The binder covers a surface of strands, helices and loops on receptor-transporting protein 4-like from Actinopteri, where aromatic side chains lie among charged ones. All structures and outcomes here are computational predictions, untested by experiment.

Target sequence: MLNQEWISIFQSKICDLNKGHRWWIEFDNSIEVDQQAAGWQQYIRKAFAWFSCTMCRNTWASAQVPVVFHMQLNQAQGQGTVKVRWYKQKCRKCQNANFEEPQIKRDNVEVLLDKLMEKILSKCYNENTGEKNRSFYVEGEREGPHEKAHCEACFKGICQRTT

The starting design, an 88-residue minibinder: VSDDEFFRVIAGEEGADEFDLRVLRLLEQAVREVPIDDPEERAFLRRLLARRDDPQAQRALQTFREANEIESAEDLARELLAIRRSMQ

Each variant makes substitutions in the working design, the best binder so far, and is compared with it.

## Variant 1

Q: Are N68E (helix 4) and I83N (helix 5) predicted to improve binding, or are they a liability?

A: A large liability. Originally, N68 hydrogen-bonds to target R45 and I83 rests against target F48. The variant cannot be placed reliably. Polar asparagine may suit that aromatic ring poorly, though either substitution could be responsible.

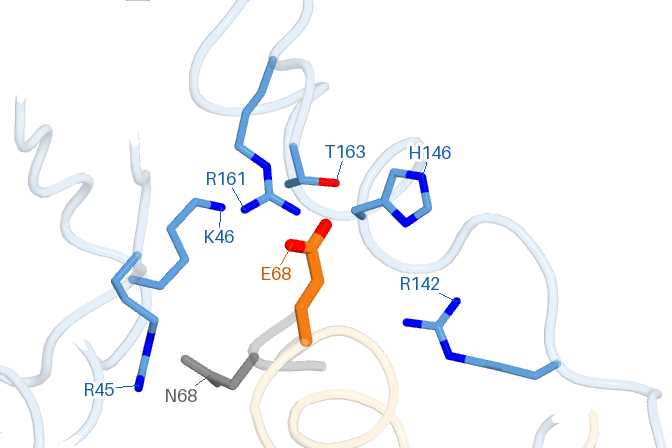
N68E overlaid on the earlier pose near target R45 and K46, with the old side chain gray, the new one orange and target residues blue. Only one of the repeated predictions is pictured each time, with dashes for its possible hydrogen bonds; the text follows the consensus of the predictions, so the two can differ.

## Variant 2

Q: True or false: V9M (helix 1) with loop substitution E13W would boost predicted affinity.

A: False; it drops sharply. V9 sits against target F48 and A61, and E13 forms a salt bridge with target R92. No convincing pose remains, perhaps because both replacements are bulkier and tryptophan lacks the charge.

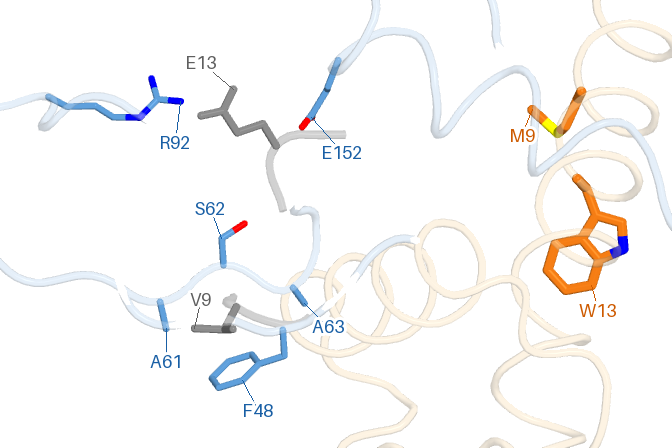
E13W and V9M on the earlier pose, near target F48, A61 and R92.

## Variant 3

Q: What would you expect loop substitution E69L with I83V to do to binding strength?

A: Probably weaken it greatly. E69 only grazes target T163, whereas I83 leans on target F48. The variant's placement is uncertain. Valine stays hydrophobic but may be too short.

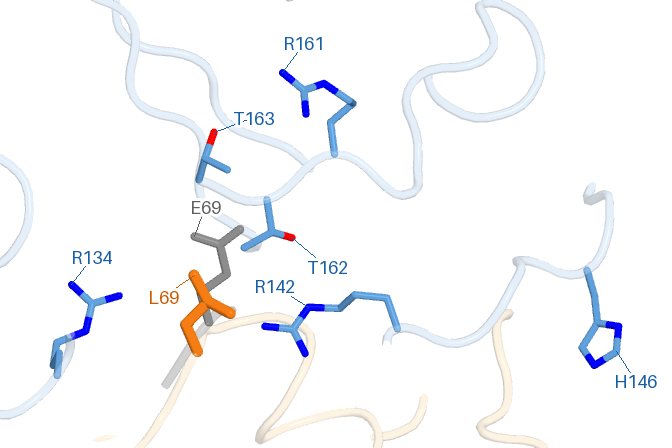
E69L near target T162 and T163.

## Variant 4

Q: Describe the change in predicted affinity from D17S (loop) and M87N (helix 5).

A: It falls steeply. D17 has no lasting target contact, while M87 lies against target F48 and W50. No dependable complex emerges, plausibly because a short polar amide replaces a hydrophobic side chain beside those rings.

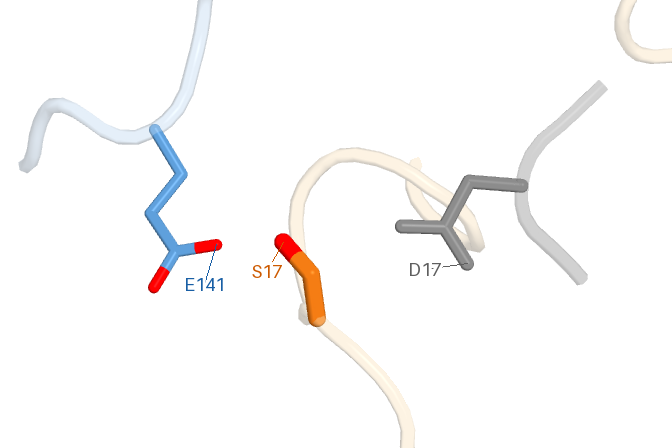
D17S on the earlier pose, near target E141.

## Variant 5

Q: Do E69S and I83W help or hinder modelled binding?

A: They hinder it severely. The same contacts with target T163 and F48 are at stake, and the pose is again unresolved. Polar, smaller and larger replacements for I83 have all fared badly, suggesting a close fit, although none is tested alone.

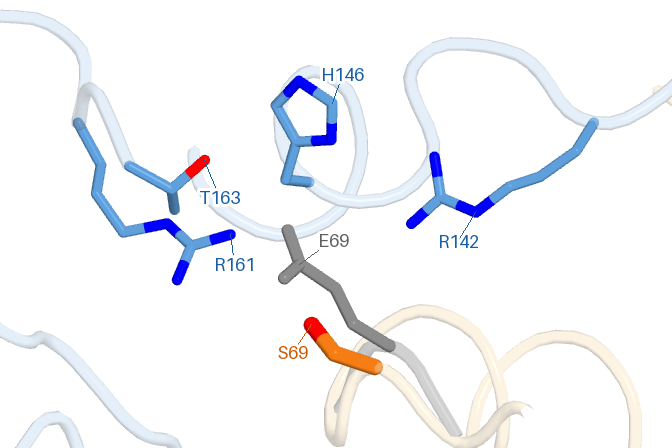
E69S on the earlier pose, near target R161 and T163.

## Variant 6

Q: True or false: R65Y, in helix 4, would raise predicted affinity.

A: True, and greatly. R65 has no steady partner, and Y65 merely brushes target Y137. The binder shifts: A67 meets target K46 and E69 pairs with target K119, while N68 stops packing against target R45 and M87 leaves target W50. Removing a positive charge near target R142 may matter more than adding the ring. R65Y joins the working design.

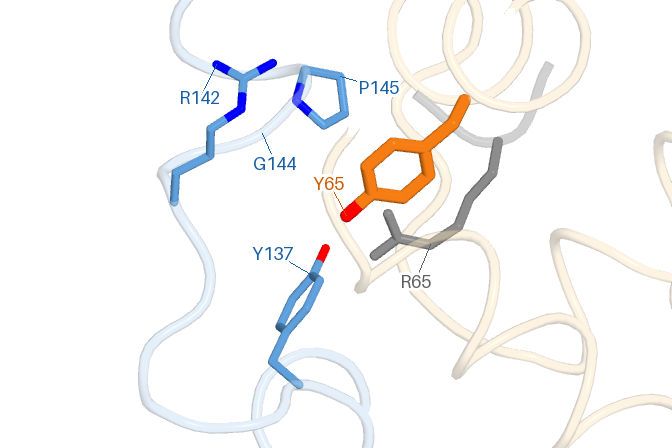
R65Y near target Y137 and R142.

## Variant 7

Q: What should the loop substitutions E71Y and S72L do to predicted binding?

A: Weaken it greatly. E71 forms a salt bridge with target K115, despite the like charge of target E118 nearby; S72 has no regular partner. The variant finds no trustworthy placement, possibly from losing that bridge or disturbing the loop.

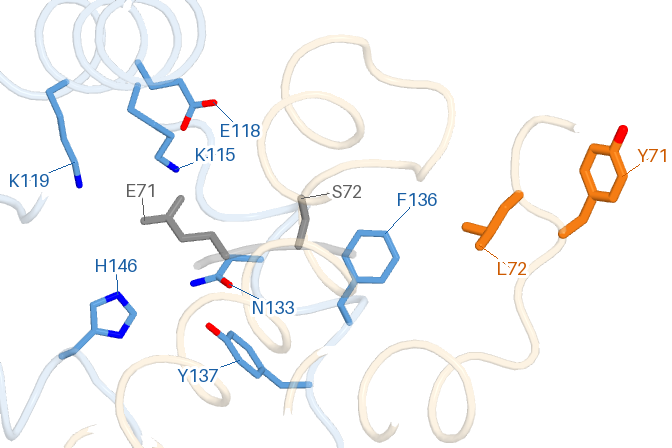
E71Y and S72L on the earlier pose, near target K115, E118 and F136.

## Variant 8

Q: How does predicted affinity respond to E13N with Y65W?

A: It holds about steady. The pose shifts, N13 hydrogen-bonds to target R92 in place of the salt bridge, and W65 loses the light touch on target Y137. Neither original contact seems indispensable, and the working design stays unchanged.

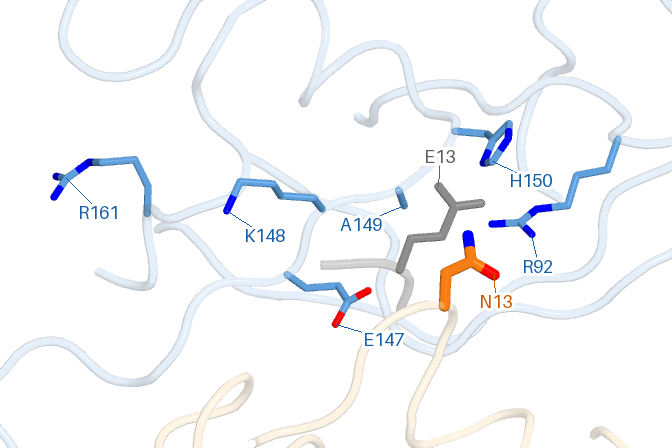
E13N near target R92.

## Variant 9

Q: Are E13F and E79T (helix 5) an asset or a liability for predicted binding?

A: A liability. F13 lies against target R92 without pairing charges. T79 hydrogen-bonds to target R45, where E79 made a salt bridge and also touched target V111. In the shifted pose, D75 pairs with target R45, but I10 and N68 lose hydrogen bonds to target Q64 and R45. The new contacts apparently cannot compensate.

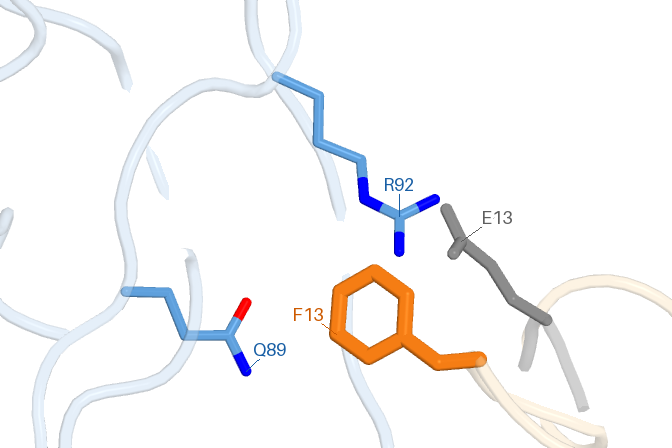
E13F near target Q89 and R92, with the old binder overlaid on the new pose.

## Variant 10

Q: True or false: the loop substitutions G12H and S72V would strengthen modelled binding.

A: False; it weakens drastically. G12 only skims target Q64, and S72 has no stable contact, yet the variant has no credible pose. The contacts do not explain this; altered loop shapes might.

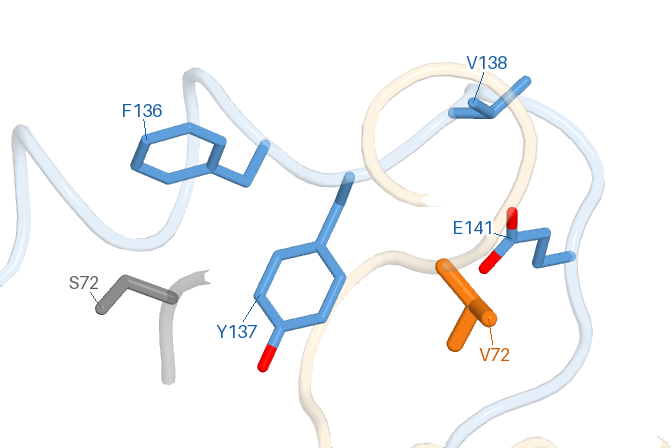
S72V on the earlier pose, near target F136 and Y137.

## Variant 11

Q: What would you expect from R22Y (helix 2) with E79R?

A: Much weaker predicted binding. R22 only grazes target E141 and R142, but E79 pairs with target R45. The variant cannot be positioned with confidence. Charge reversal at 79 likely turns attraction into repulsion, though R22Y may contribute.

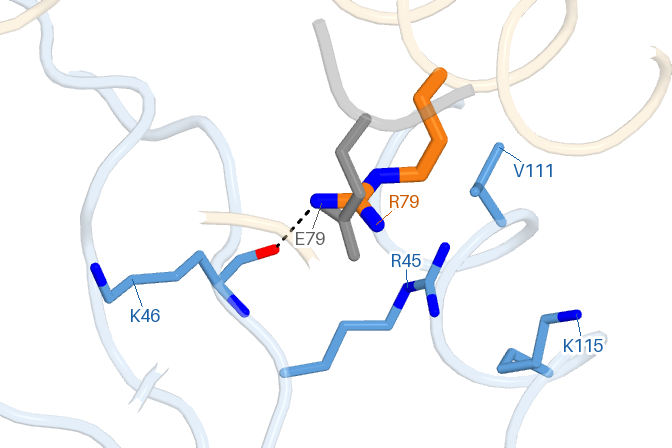
E79R near target R45, K46, V111 and K115.

## Variant 12

Q: Describe the effect of loop substitution F19Y on predicted affinity.

A: It falls sharply. Neither residue makes steady contact with the target, yet the pose moves. The contacts offer no explanation; the added hydroxyl might disturb the binder's own packing.

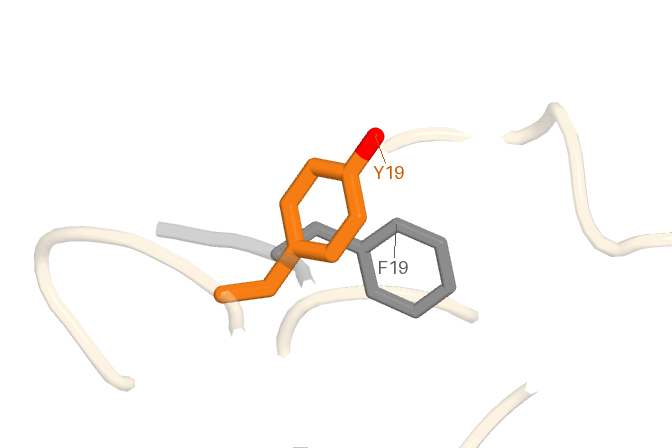
F19Y, with no target residue close enough to draw.

## Variant 13

Q: Do E13L and S86A (helix 5) improve predicted binding or impair it?

A: They impair it badly. The pose shifts, and L13 touches target R92 without a salt bridge. A86 keeps serine's packing on target F48 and K105 and its backbone hydrogen bonds to target W50 and K105, but loses the hydrogen bond to target N108. Either polar loss could matter.

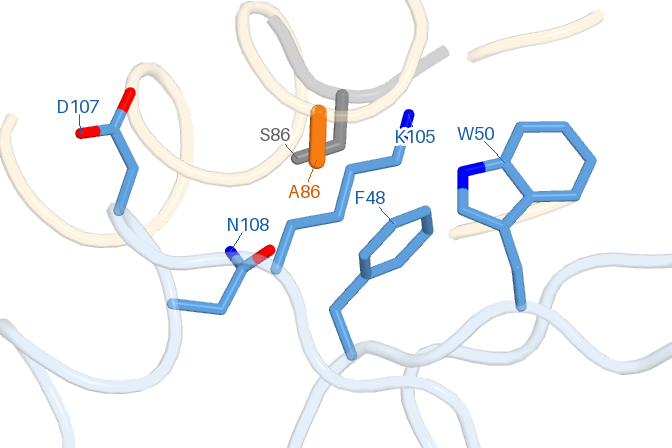
S86A among target F48, W50, K105 and N108.

## Variant 14

Q: True or false: E13Q with E33Q (helix 2) would boost predicted affinity.

A: False; it goes down. Q13 hardly reaches target R92, and Q33 loses a faint contact with target F136, although the shifted binder brings R78 against target V111. Unlike asparagine earlier, glutamine supplies no replacement hydrogen bond, which may contribute.

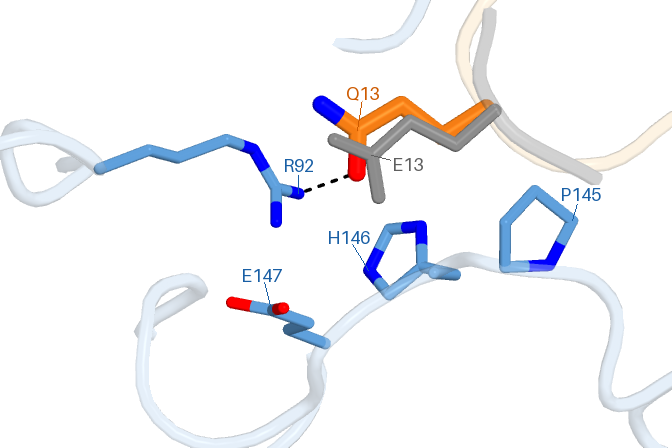
E13Q near target R92, with the old binder overlaid on the new pose.

## Variant 15

Q: What, if anything, should A82G in helix 5 do to predicted binding?

A: Weaken it. A82 nestles against target D107 and hydrogen-bonds through its backbone to target N108; G82 keeps neither contact. As the binder shifts, V9 gains a backbone hydrogen bond with target A63, but D75 parts from target K115 and E79 from target V111. Alanine's methyl probably supports both packing and helix stability.

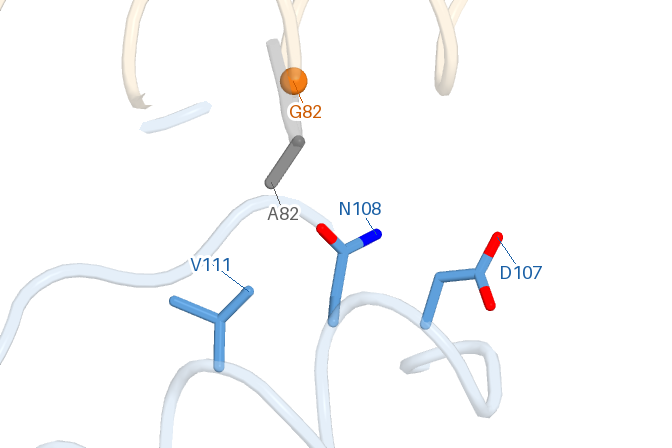
A82G near target D107, N108 and V111.

## Variant 16

Q: Describe the change in predicted affinity from loop substitution E14G with Y65I.

A: It rises. Neither new residue holds a target contact, so the faint touch on target Y137 disappears. The pose shifts: V9 makes a backbone hydrogen bond with target A63, I10 packs there too, and R22 meets target F136, while E69 leaves target K119. The benefit seems indirect and cannot be assigned to either substitution. Both are kept.

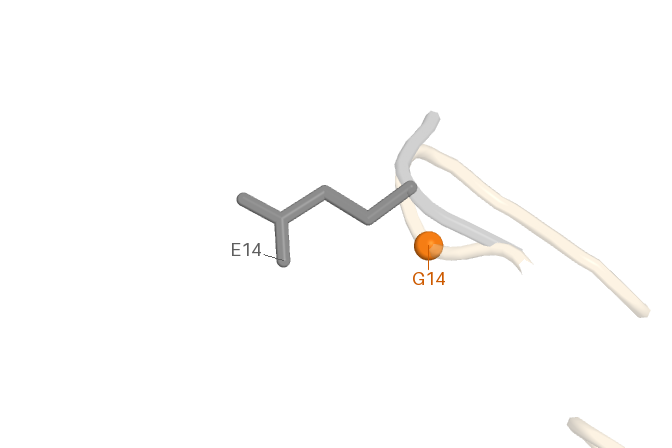
E14G, with the old binder overlaid on the new pose and no target residue close enough to draw.

## Variant 17

Q: Are N68Y and E69G predicted to improve binding, or are they a liability?

A: They improve it. N68 contacts target R45 and K46 through packing and hydrogen bonds. Y68 spreads across target R45, K46, A47 and A63, hydrogen-bonding instead to the backbone of target F48 and A63. G69 gives up glancing contacts with target T162 and T163. With the shift, I65 reaches target Y137, while V9 leaves target A61, S62 and A63. Tyrosine's broad ring and hydroxyl plausibly help, though glycine may share the credit. Both are kept.

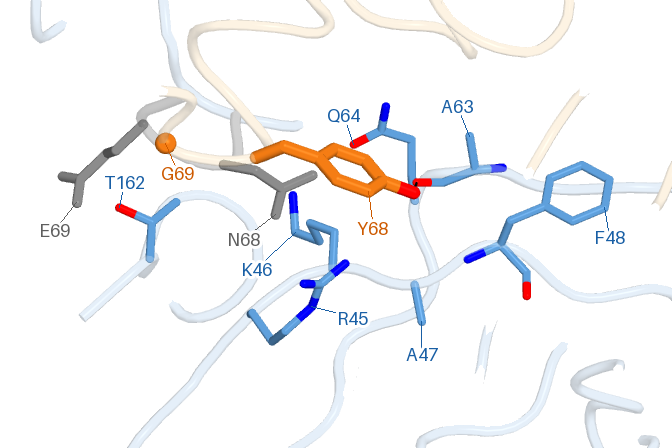
N68Y and E69G near target R45, K46, F48 and A63, with the old binder overlaid on the new pose.

## What this target wants

The best design carries E14G, R65I, N68Y and E69G. It has a confidently modelled interface and is predicted to bind far better than the start.

Final sequence: VSDDEFFRVIAGEGGADEFDLRVLRLLEQAVREVPIDDPEERAFLRRLLARRDDPQAQRALQTFIEAYGIESAEDLARELLAIRRSMQ

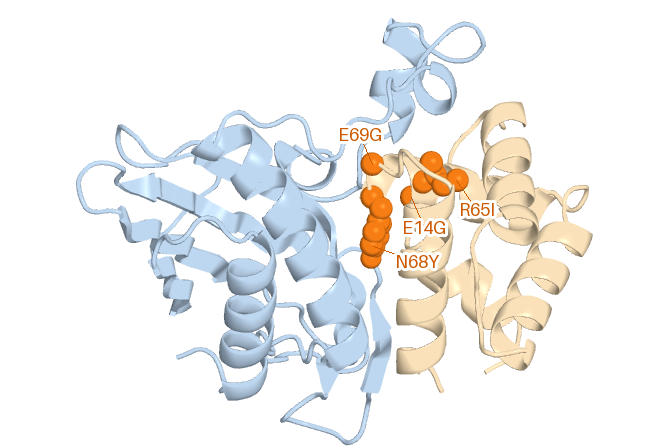
The final complex, with the target pale blue, the binder pale orange and side chains that differ from the start as orange spheres.

The predictions favor an intact helix 5, with hydrophobic I83 and M87 joining V9 around target F48, small A82 against target D107, and S86 hydrogen-bonding to target N108. Complementary charges accompany these: binder E79, D75 and R78 pair with target R45, K115 and D114. In helix 4, they favor an uncharged, largely hydrophobic residue at 65 and tyrosine at 68, alongside glycine at 69. Position 13 appears best served by glutamate or asparagine bonding to target R92.

They disfavor glycine at 82 and tyrosine at 19. On the less certain evidence of paired substitutions, they also argue against replacing I83, making 87 polar, removing or reversing the charge at 79, and placing hydrophobic side chains at 13 or 72.